The target was an LpdD-like chaperone-like domain-containing protein from Paenibacillaceae, or possibly one domain of it. Its binding site combined a helix with neighboring strands and loops, and the binder was a nanobody. Every structure and binding outcome here came from computation, not experiment.

Target sequence: MGTFDDLELKAIRLGLDHLIVITGGAAHVGAASTSFPAANGAIETYTAAVPGHKEHLLTDGLADQISRQLGVTAVVVMGIHYDGLKPEEIEEISRRTERMVDSYIAEIKSANG

Starting nanobody, numbered sequentially along the chain: EVQLVESGGGLVKPGGSLRLSCAASGFTSNIVGMAWFRQAPGKEREFVSAIYVAGPTYYADSVKGRFTISRDNAKNSLYLQMNSLRAEDTAVYYCAARDTKSRRGDYDYWGQGTLVTVSS

In silico complex, binder last:
């Protein structure tokens, strides 16, 4: 059985910007992060987390990475829920979602070339 | 390791133009964005302009319409065309680059700077 094979990334383009939704398991929205290039040259990130959910530990970095690499606004919404996760399974989910975002960024860069 | 070297600074009269260059060398394949910052004597370093490999460009309000950032992918070079220069543009101008592995807000690599003096 492919553990976490139901992890899915969906994307909506909003002009130059990106709205990313990552779901898995009994998906309920746990966090959303918005990252963008700020007037001072930095990438700023704002995160809203549902109490009791830990997706903000992932959405913050994922949104930052998209914005930092593409130079536009990115919103990452995450709703991932699996019962009884062990620490190594949490780490695997983290690695998979990072790879999904990396693949998305690579696709966008290829299309922009 | 990436090295950045700025050039093109100098003395120019108000209303004049200058073109700054920044040559990037080393392991440049992971660079996702480049920027110009400047620092006037006694002031904090401030953002001037940025260009991302993906295409977007950004300008500080104080330079919009006067400065144009551009990049030459083949030469790994960054440029800043500065027109309609004013005395307040006097500063040391720094080239900076952002890596795919950078943390939020940080530029990983910085040049040593090139001085632009705008004076009558």
């Amino acid at each position: 059985m492919g553990t976490f094979d139901d992890l899915e990334l969906k994307a909506i383009r909003l002009g130059l910007d990106h709205l990313i939704v990552i779901t898995g398991g009994a998906a309920h929205v746990g966090a959303a992060s918005t990252s963008f290039p700020a007037a001072n040259g930095a990438i700023e990130t704002y995160t809203a987390a549902v109490p009791g959910h830990k997706e903000h530990l992932l959405t913050d970095g994922l949104a930052d990475q998209i914005s930092r690499q593409l130079g536009v606004t990115a919103v990452v919404v995450m709703g991932i829920h699996y019962d009884g996760l062990k620490p190594e399974e949490i780490e695997e989910i983290s690695r998979r979602t990072e790879r999904m975002v990396d693949s998305y960024i690579a696709e966008i860069k290829s299309a922009n070339g | 390791e990436v090295q950045l070297v700025e050039s093109g600074g100098g003395l120019v009269k108000p209303g004049g133009s200058l073109r700054l260059s920044c040559a990037a060398s080393g392991f440049t394949s992971n660079i996702v964005g480049m920027a110009w910052f400047r620092q006037a004597p006694g002031k904090e370093r401030e953002f001037v302009s940025a260009i991302y490999v993906a295409g977007p460009t950004y300008y500080a309000d104080s330079v919009k319409g006067r400065f144009t950032i551009s990049r030459d992918n083949a030469k790994n070079s960054l440029y800043l065309q500065m027109n309609s220069l004013r005395a307040e543009d006097t500063a040391v101008y720094y080239c900076a680059a952002r890596d795919t592995k950078s943390r939020r807000g940080d530029y990983d690599y910085w040049g040593q700077g090139t001085l632009v003096t705008v004076s009558s």

The target helix presented acidic D60 and D64, polar Q65 and Q69, basic R68 and nonpolar L70, then ran into a loop at G71 and V72. Target residues P37 to I43 formed the site's other main segment. All substitutions were in the binder, each candidate being built on the best design so far.

## Candidate 1: Y107->T

Y107->T, in CDR3, ranked about level with the start and was not kept. The tyrosine had hydrogen-bonded to the backbone of target G41, whereas threonine made no lasting contact. Gains elsewhere, including a salt bridge between binder R103 and target D102, may have compensated.

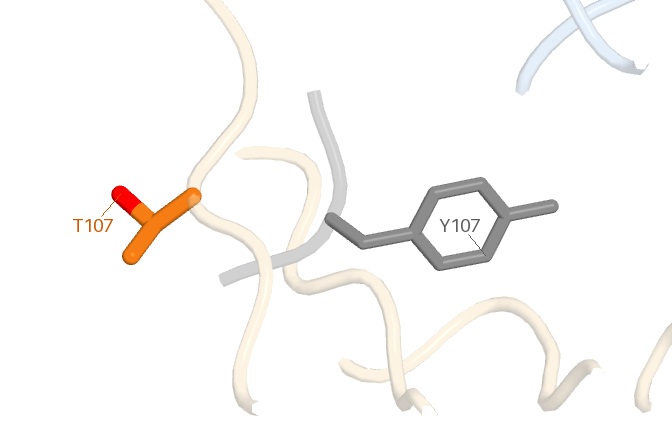
Y107->T, old side chain (gray) overlaid on new (orange), with no target residue (blue in other close-ups) near enough to draw. Throughout, dashed lines are the polar contacts of just the one model drawn; only those that persist from model to model count as bonds in the text.

## Candidate 2: Y52->M

Y52->M, in CDR2, was predicted to destabilize the complex greatly. The tyrosine had rested against target L70 and G71, and the variant could not be placed reliably. Flexible methionine probably could not replace a broad, rigid ring.

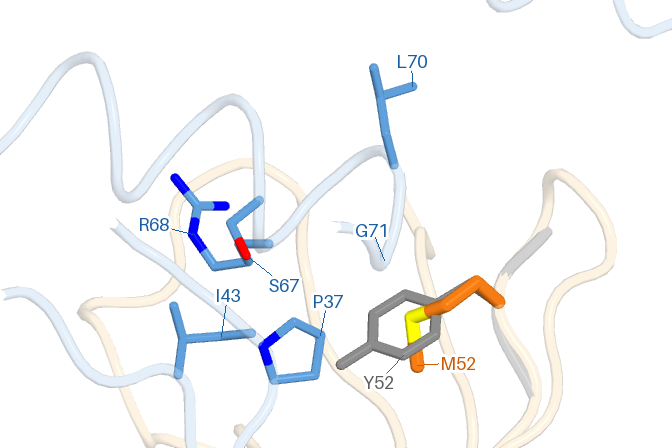
Y52->M overlaid on the earlier pose, near target P37, I43, L70 and G71.

## Candidate 3: G105->S

G105->S, in CDR3, left the ranking essentially unchanged and was not retained. Glycine had only grazed target A42 and I43. Serine added a hydrogen bond to the I43 backbone, perhaps merely replacing bonds to water.

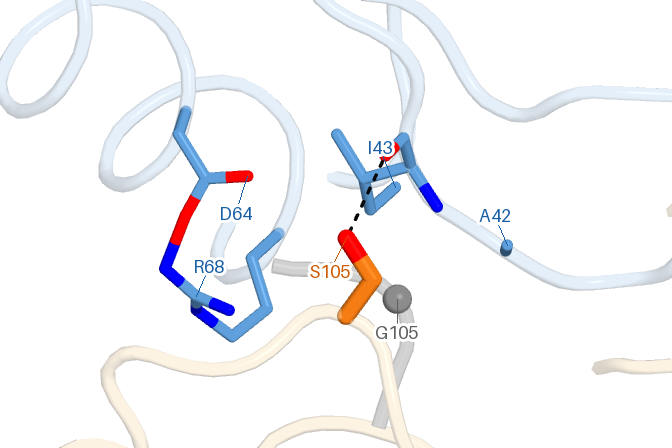
G105->S beside target A42, I43, D64 and R68.

## Candidate 4: K101->Y + G105->M

The CDR3 pair K101->Y + G105->M ranked far lower. Binder K101 had brushed target R68, and binder G105 had brushed target A42 and I43. The variant had no dependable placement, so crowding by the larger side chains remained a guess, and neither could be blamed alone.

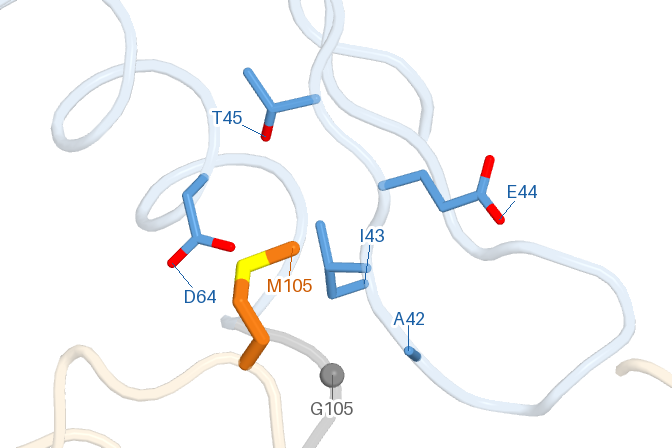
G105->M beside target A42, I43, E44 and T45.

## Candidate 5: Y58->F

A large predicted destabilization followed Y58->F in CDR2. Tyrosine had lain against target P37 and G71 and hydrogen-bonded to the G71 backbone. Phenylalanine preserved the ring without the hydroxyl, suggesting that this bond mattered, although the variant's own contacts were uncertain.

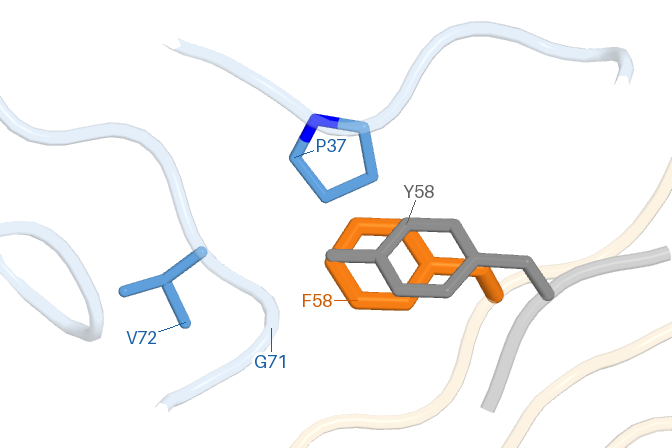
Y58->F near target P37, G71 and V72.

## Candidate 6: V32->D + K101->R

V32->D + K101->R ranked far lower than the start. Binder V32, in CDR1, had nestled against target R68 and Q69, while binder K101 was peripheral. Partly burying an aspartate seemed costlier than exchanging basic residues, but the substitutions came together and gave no trustworthy pose.

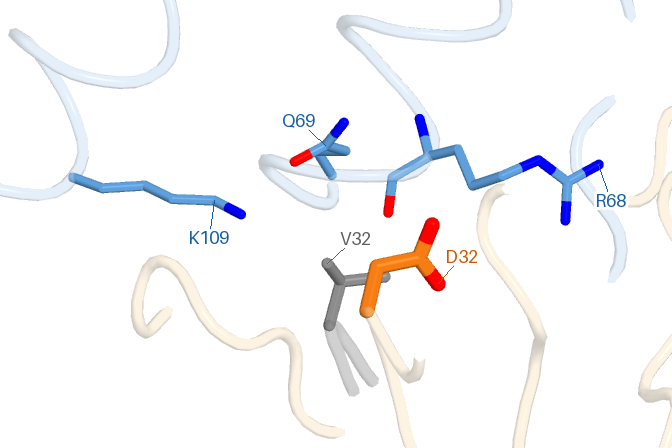
V32->D near target R68, Q69 and K109.

## Candidate 7: K101->E

K101->E was predicted to destabilize the complex. Lysine had scarcely touched target R68, and glutamate might have been expected to attract that arginine. No reliable arrangement emerged, however, and the contacts did not explain the loss.

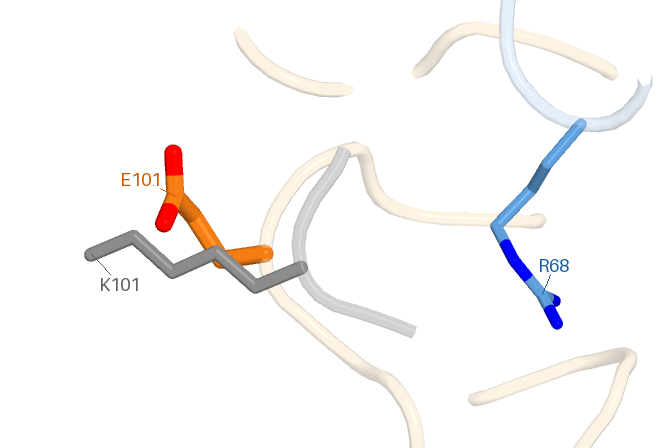
K101->E beside target R68.

## Candidate 8: P56->H

With P56->H in CDR2, the design ranked far lower. Proline had fitted against target G71 and V72, and the variant's position was unresolved. Histidine may have been too bulky there, or may have loosened a loop that proline held in shape.

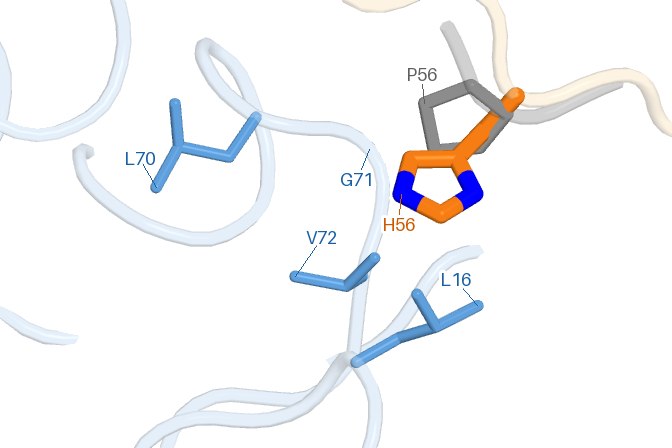
P56->H overlaid on the earlier pose, near target L70, G71 and V72.

## Candidate 9: Y52->N + R104->K

Y52->N + R104->K was predicted to destabilize the complex severely. It removed the ring lying against target L70 and G71, along with a CDR3 arginine that had hydrogen-bonded to target T45, paired with D60 and leaned on D64. The new contacts were uncertain. Candidate 2 suggested that losing the ring could have sufficed.

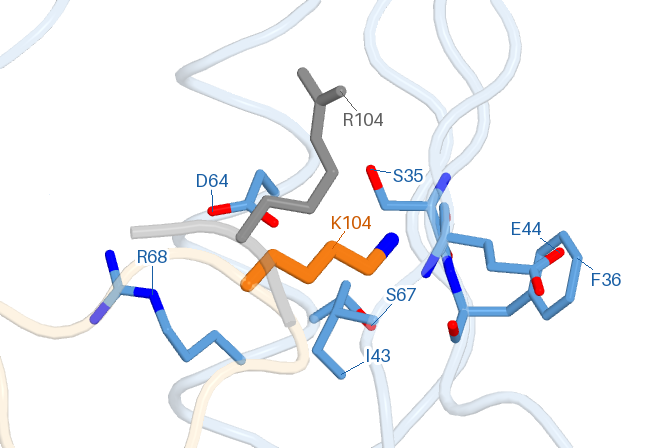
R104->K overlaid on the earlier pose, near target I43, D64 and R68.

## Candidate 10: S102->D

S102->D, in CDR3, ranked lower, leaving the start as the best design so far. Serine had hydrogen-bonded to target R68 through its backbone. Aspartate could in principle do likewise, but the variant found no convincing placement, possibly because the charge altered the loop's shape.

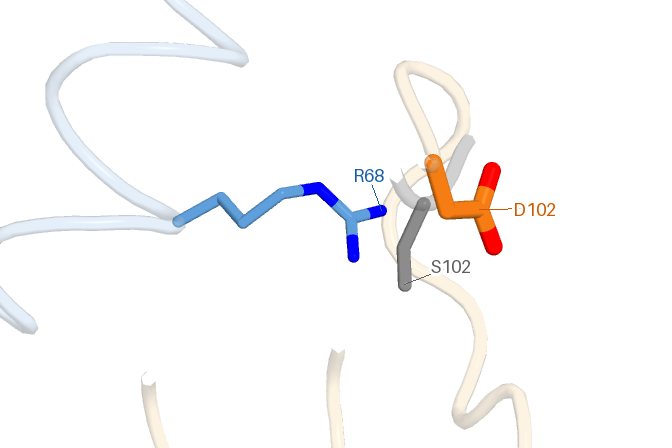
S102->D beside target R68.

## Candidate 11: T100->A

T100->A, in CDR3, ranked higher and was carried forward. Threonine had touched target Q69 and made a backbone hydrogen bond to target R68. Alanine's backbone bonded to Q69 instead, and binder D108 gained a salt bridge with R68. Removing the beta-branched side chain may have let the loop settle more comfortably against the helix.

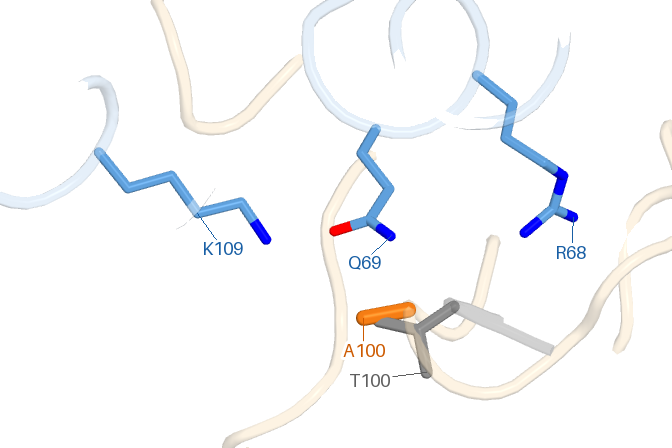
T100->A near target R68, Q69 and K109.

## Candidate 12: R98->L

R98->L, in CDR3, was predicted to stabilize the complex and joined the best design so far. Arginine had hydrogen-bonded to the target G41 backbone and touched I43, but lay close to the like charge of target R68. Leucine only skimmed R68.

Binder D99 and S102 lost backbone hydrogen bonds to the helix. In exchange, binder V32 met target R68, binder Y52 met target P37, and binder Y107 bonded to the target G41 backbone. Relief of charge repulsion plausibly contributed more than leucine's own packing.

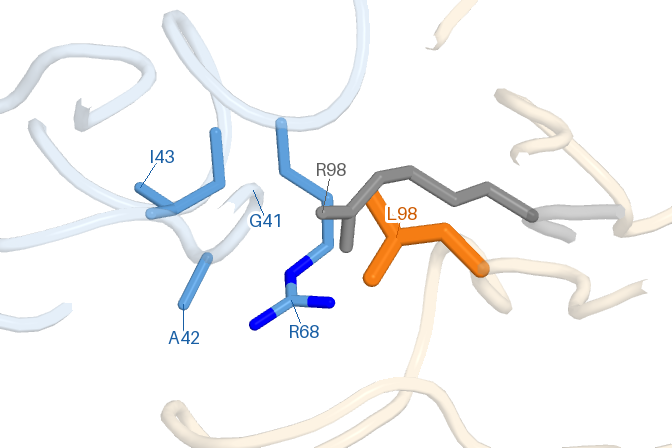
R98->L near target G41, A42, I43 and R68.

## Candidate 13: A100->L + R104->G

A100->L + R104->G ranked higher, and both substitutions were kept. Binder A100 by then touched target Q69 and made a backbone hydrogen bond to Q65, and leucine preserved both contacts. Binder R104 gave up its salt bridge with target D60 and its packing against T45 and D64, while the glycine backbone bonded to target R68.

Elsewhere, binder F37 reached target N40, binder L98 reached target A42, and binder Y52 bonded to the target G41 backbone, though binder V32 left target Q69. Glycine's flexibility and leucine's larger nonpolar surface may have improved the fit, but neither was tested alone.

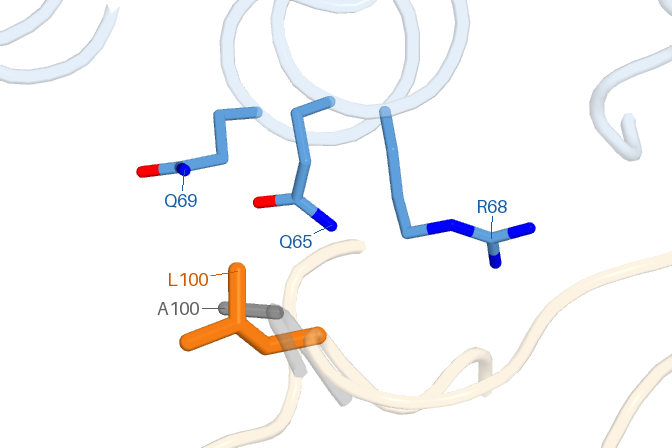
A100->L beside target Q65, R68 and Q69.

## Candidate 14: Y58->W + G104->S

Against the best design so far, Y58->W + G104->S ranked far lower. Tryptophan retained tyrosine's contact with target P37 and its bond to the G71 backbone. Serine lacked glycine's backbone bond to target R68, and binder G105 lost its bond to target N40. This hinted at a distorted CDR3, without excluding a cost from the larger ring.

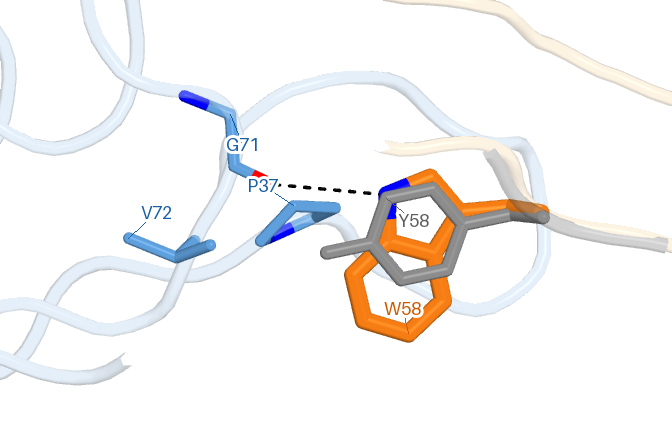
Y58->W near target P37, G71 and V72.

## Candidate 15: Y52->A

Y52->A was predicted to destabilize the complex sharply. Tyrosine had spanned target P37, I43 and G71 while bonding to the G41 backbone. Alanine gave no credible pose, which, as with methionine, suggested a need for the ring.

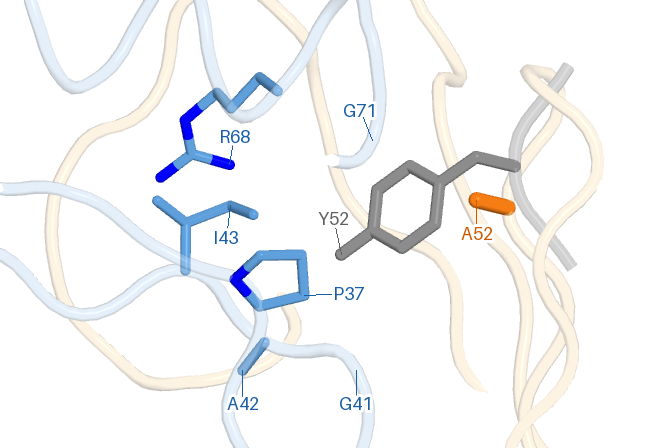
Y52->A amid target P37, G41, I43 and G71.

## Candidate 16: V32->D

On its own, V32->D ranked far lower. Valine had pressed against target R68, whereas aspartate touched target Q69 and formed a salt bridge with K109. Binder D108 also paired with target R68. However, binder Y52 traded target P37 and G41 for L70, and binder F37 lost target N40. The new salt bridges apparently could not repay the disturbed packing.

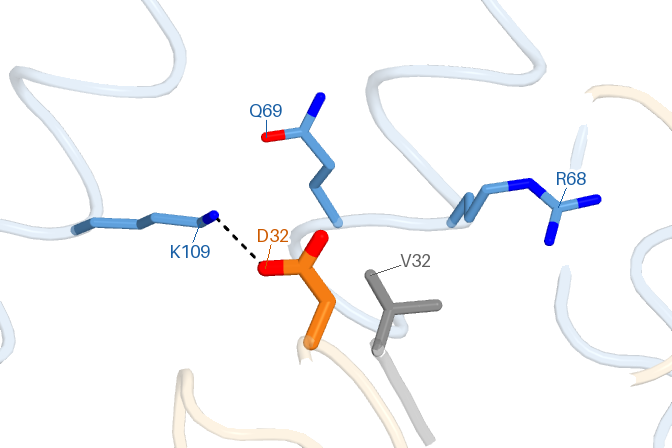
V32->D beside target R68, Q69 and K109.

## Candidate 17: Y58->F + D99->S

Y58->F + D99->S brought a large predicted destabilization. Phenylalanine still touched target P37 but lost the G71 hydrogen bond, while serine, in CDR3, kept aspartate's backbone bond to target R68. Despite some gains elsewhere, binder P56 left target V72, and binder Y107 lost contacts with target N40 and G41. Given candidate 5, the missing hydroxyl was the likelier cause.

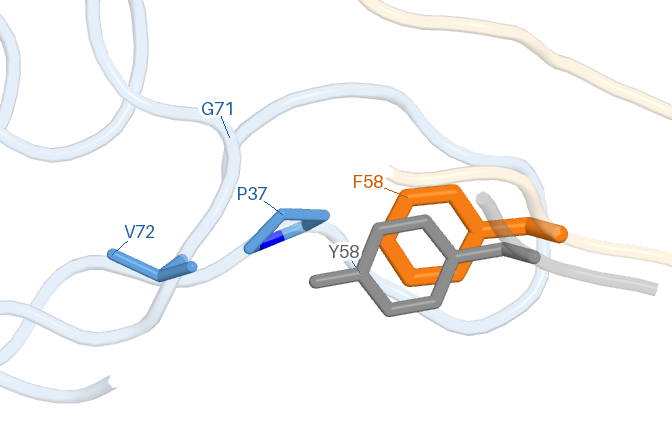
Y58->F beside target P37, G71 and V72.

## Candidate 18: R103->H

R103->H, in CDR3, made no appreciable difference to the ranking and was not adopted. Arginine had formed salt bridges with target D60 and D64, while histidine hardly reached target D64 and R68. Those bridges seemingly added little, as is common for ion pairs exposed to water.

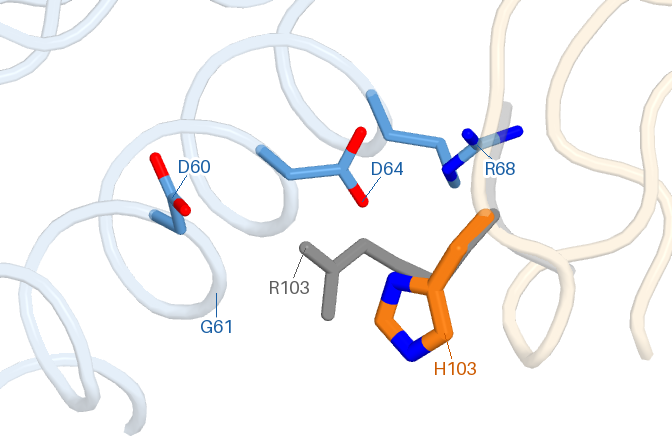
R103->H near target D60, D64 and R68.

## Candidate 19: S102->N + Y107->F

S102->N + Y107->F ranked lower. Asparagine kept serine's backbone bond to target R68. Phenylalanine stayed against target G41 and A42 but lost tyrosine's hydrogen bonds to the backbone of N40, G41 and A42, and both it and binder F37 left N40. The hydroxyl may have mattered in this design, although Y107 was replaceable in the start and S102->N could have contributed.

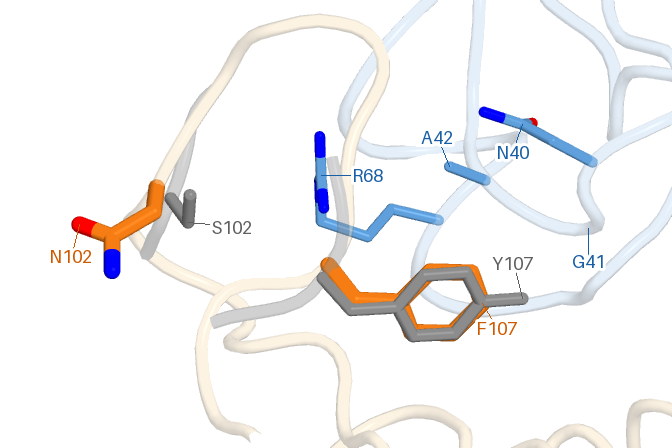
S102->N + Y107->F near target N40, G41, A42 and R68.

## What the predictions favored

The best design overall was candidate 13, which ranked far higher than the start and differed from it by R98->L + T100->L + R104->G.

Final sequence: EVQLVESGGGLVKPGGSLRLSCAASGFTSNIVGMAWFRQAPGKEREFVSAIYVAGPTYYADSVKGRFTISRDNAKNSLYLQMNSLRAEDTAVYYCAALDLKSRGGDYDYWGQGTLVTVSS

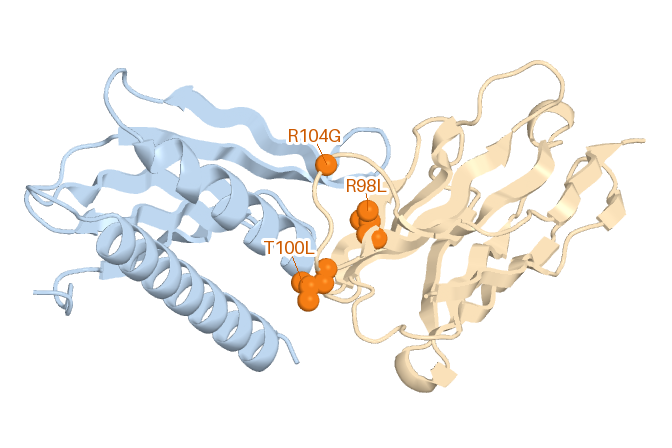
The final complex, with the target pale blue, the binder pale orange and side chains that differ from the start as orange spheres.

In the binder's CDR2, the predictions favored tyrosine at 52 to span both segments of the site, proline at 56 against target G71 and V72, and tyrosine at 58 to bond with the G71 backbone. In CDR1, they favored nonpolar valine at 32 beside target R68. Framework residues F37 and F47 touched the target loop around N40 but were never varied.

In CDR3, they favored uncharged leucine at 98, and leucine at 100 together with glycine at 104. This loop held target R68 through the backbone of binder D99, S102 and G104, while binder Y107 bonded to the target backbone from N40 to A42.

The predictions argued against a positive charge at binder position 98, acidic side chains at 32, 101 or 102 despite the nearby target R68, and removal of the Y52 ring or Y58 hydroxyl. Salt bridges to target D60 and D64 appeared dispensable in the variants tried, and the predictions rewarded close packing and backbone hydrogen bonds more than charge pairing.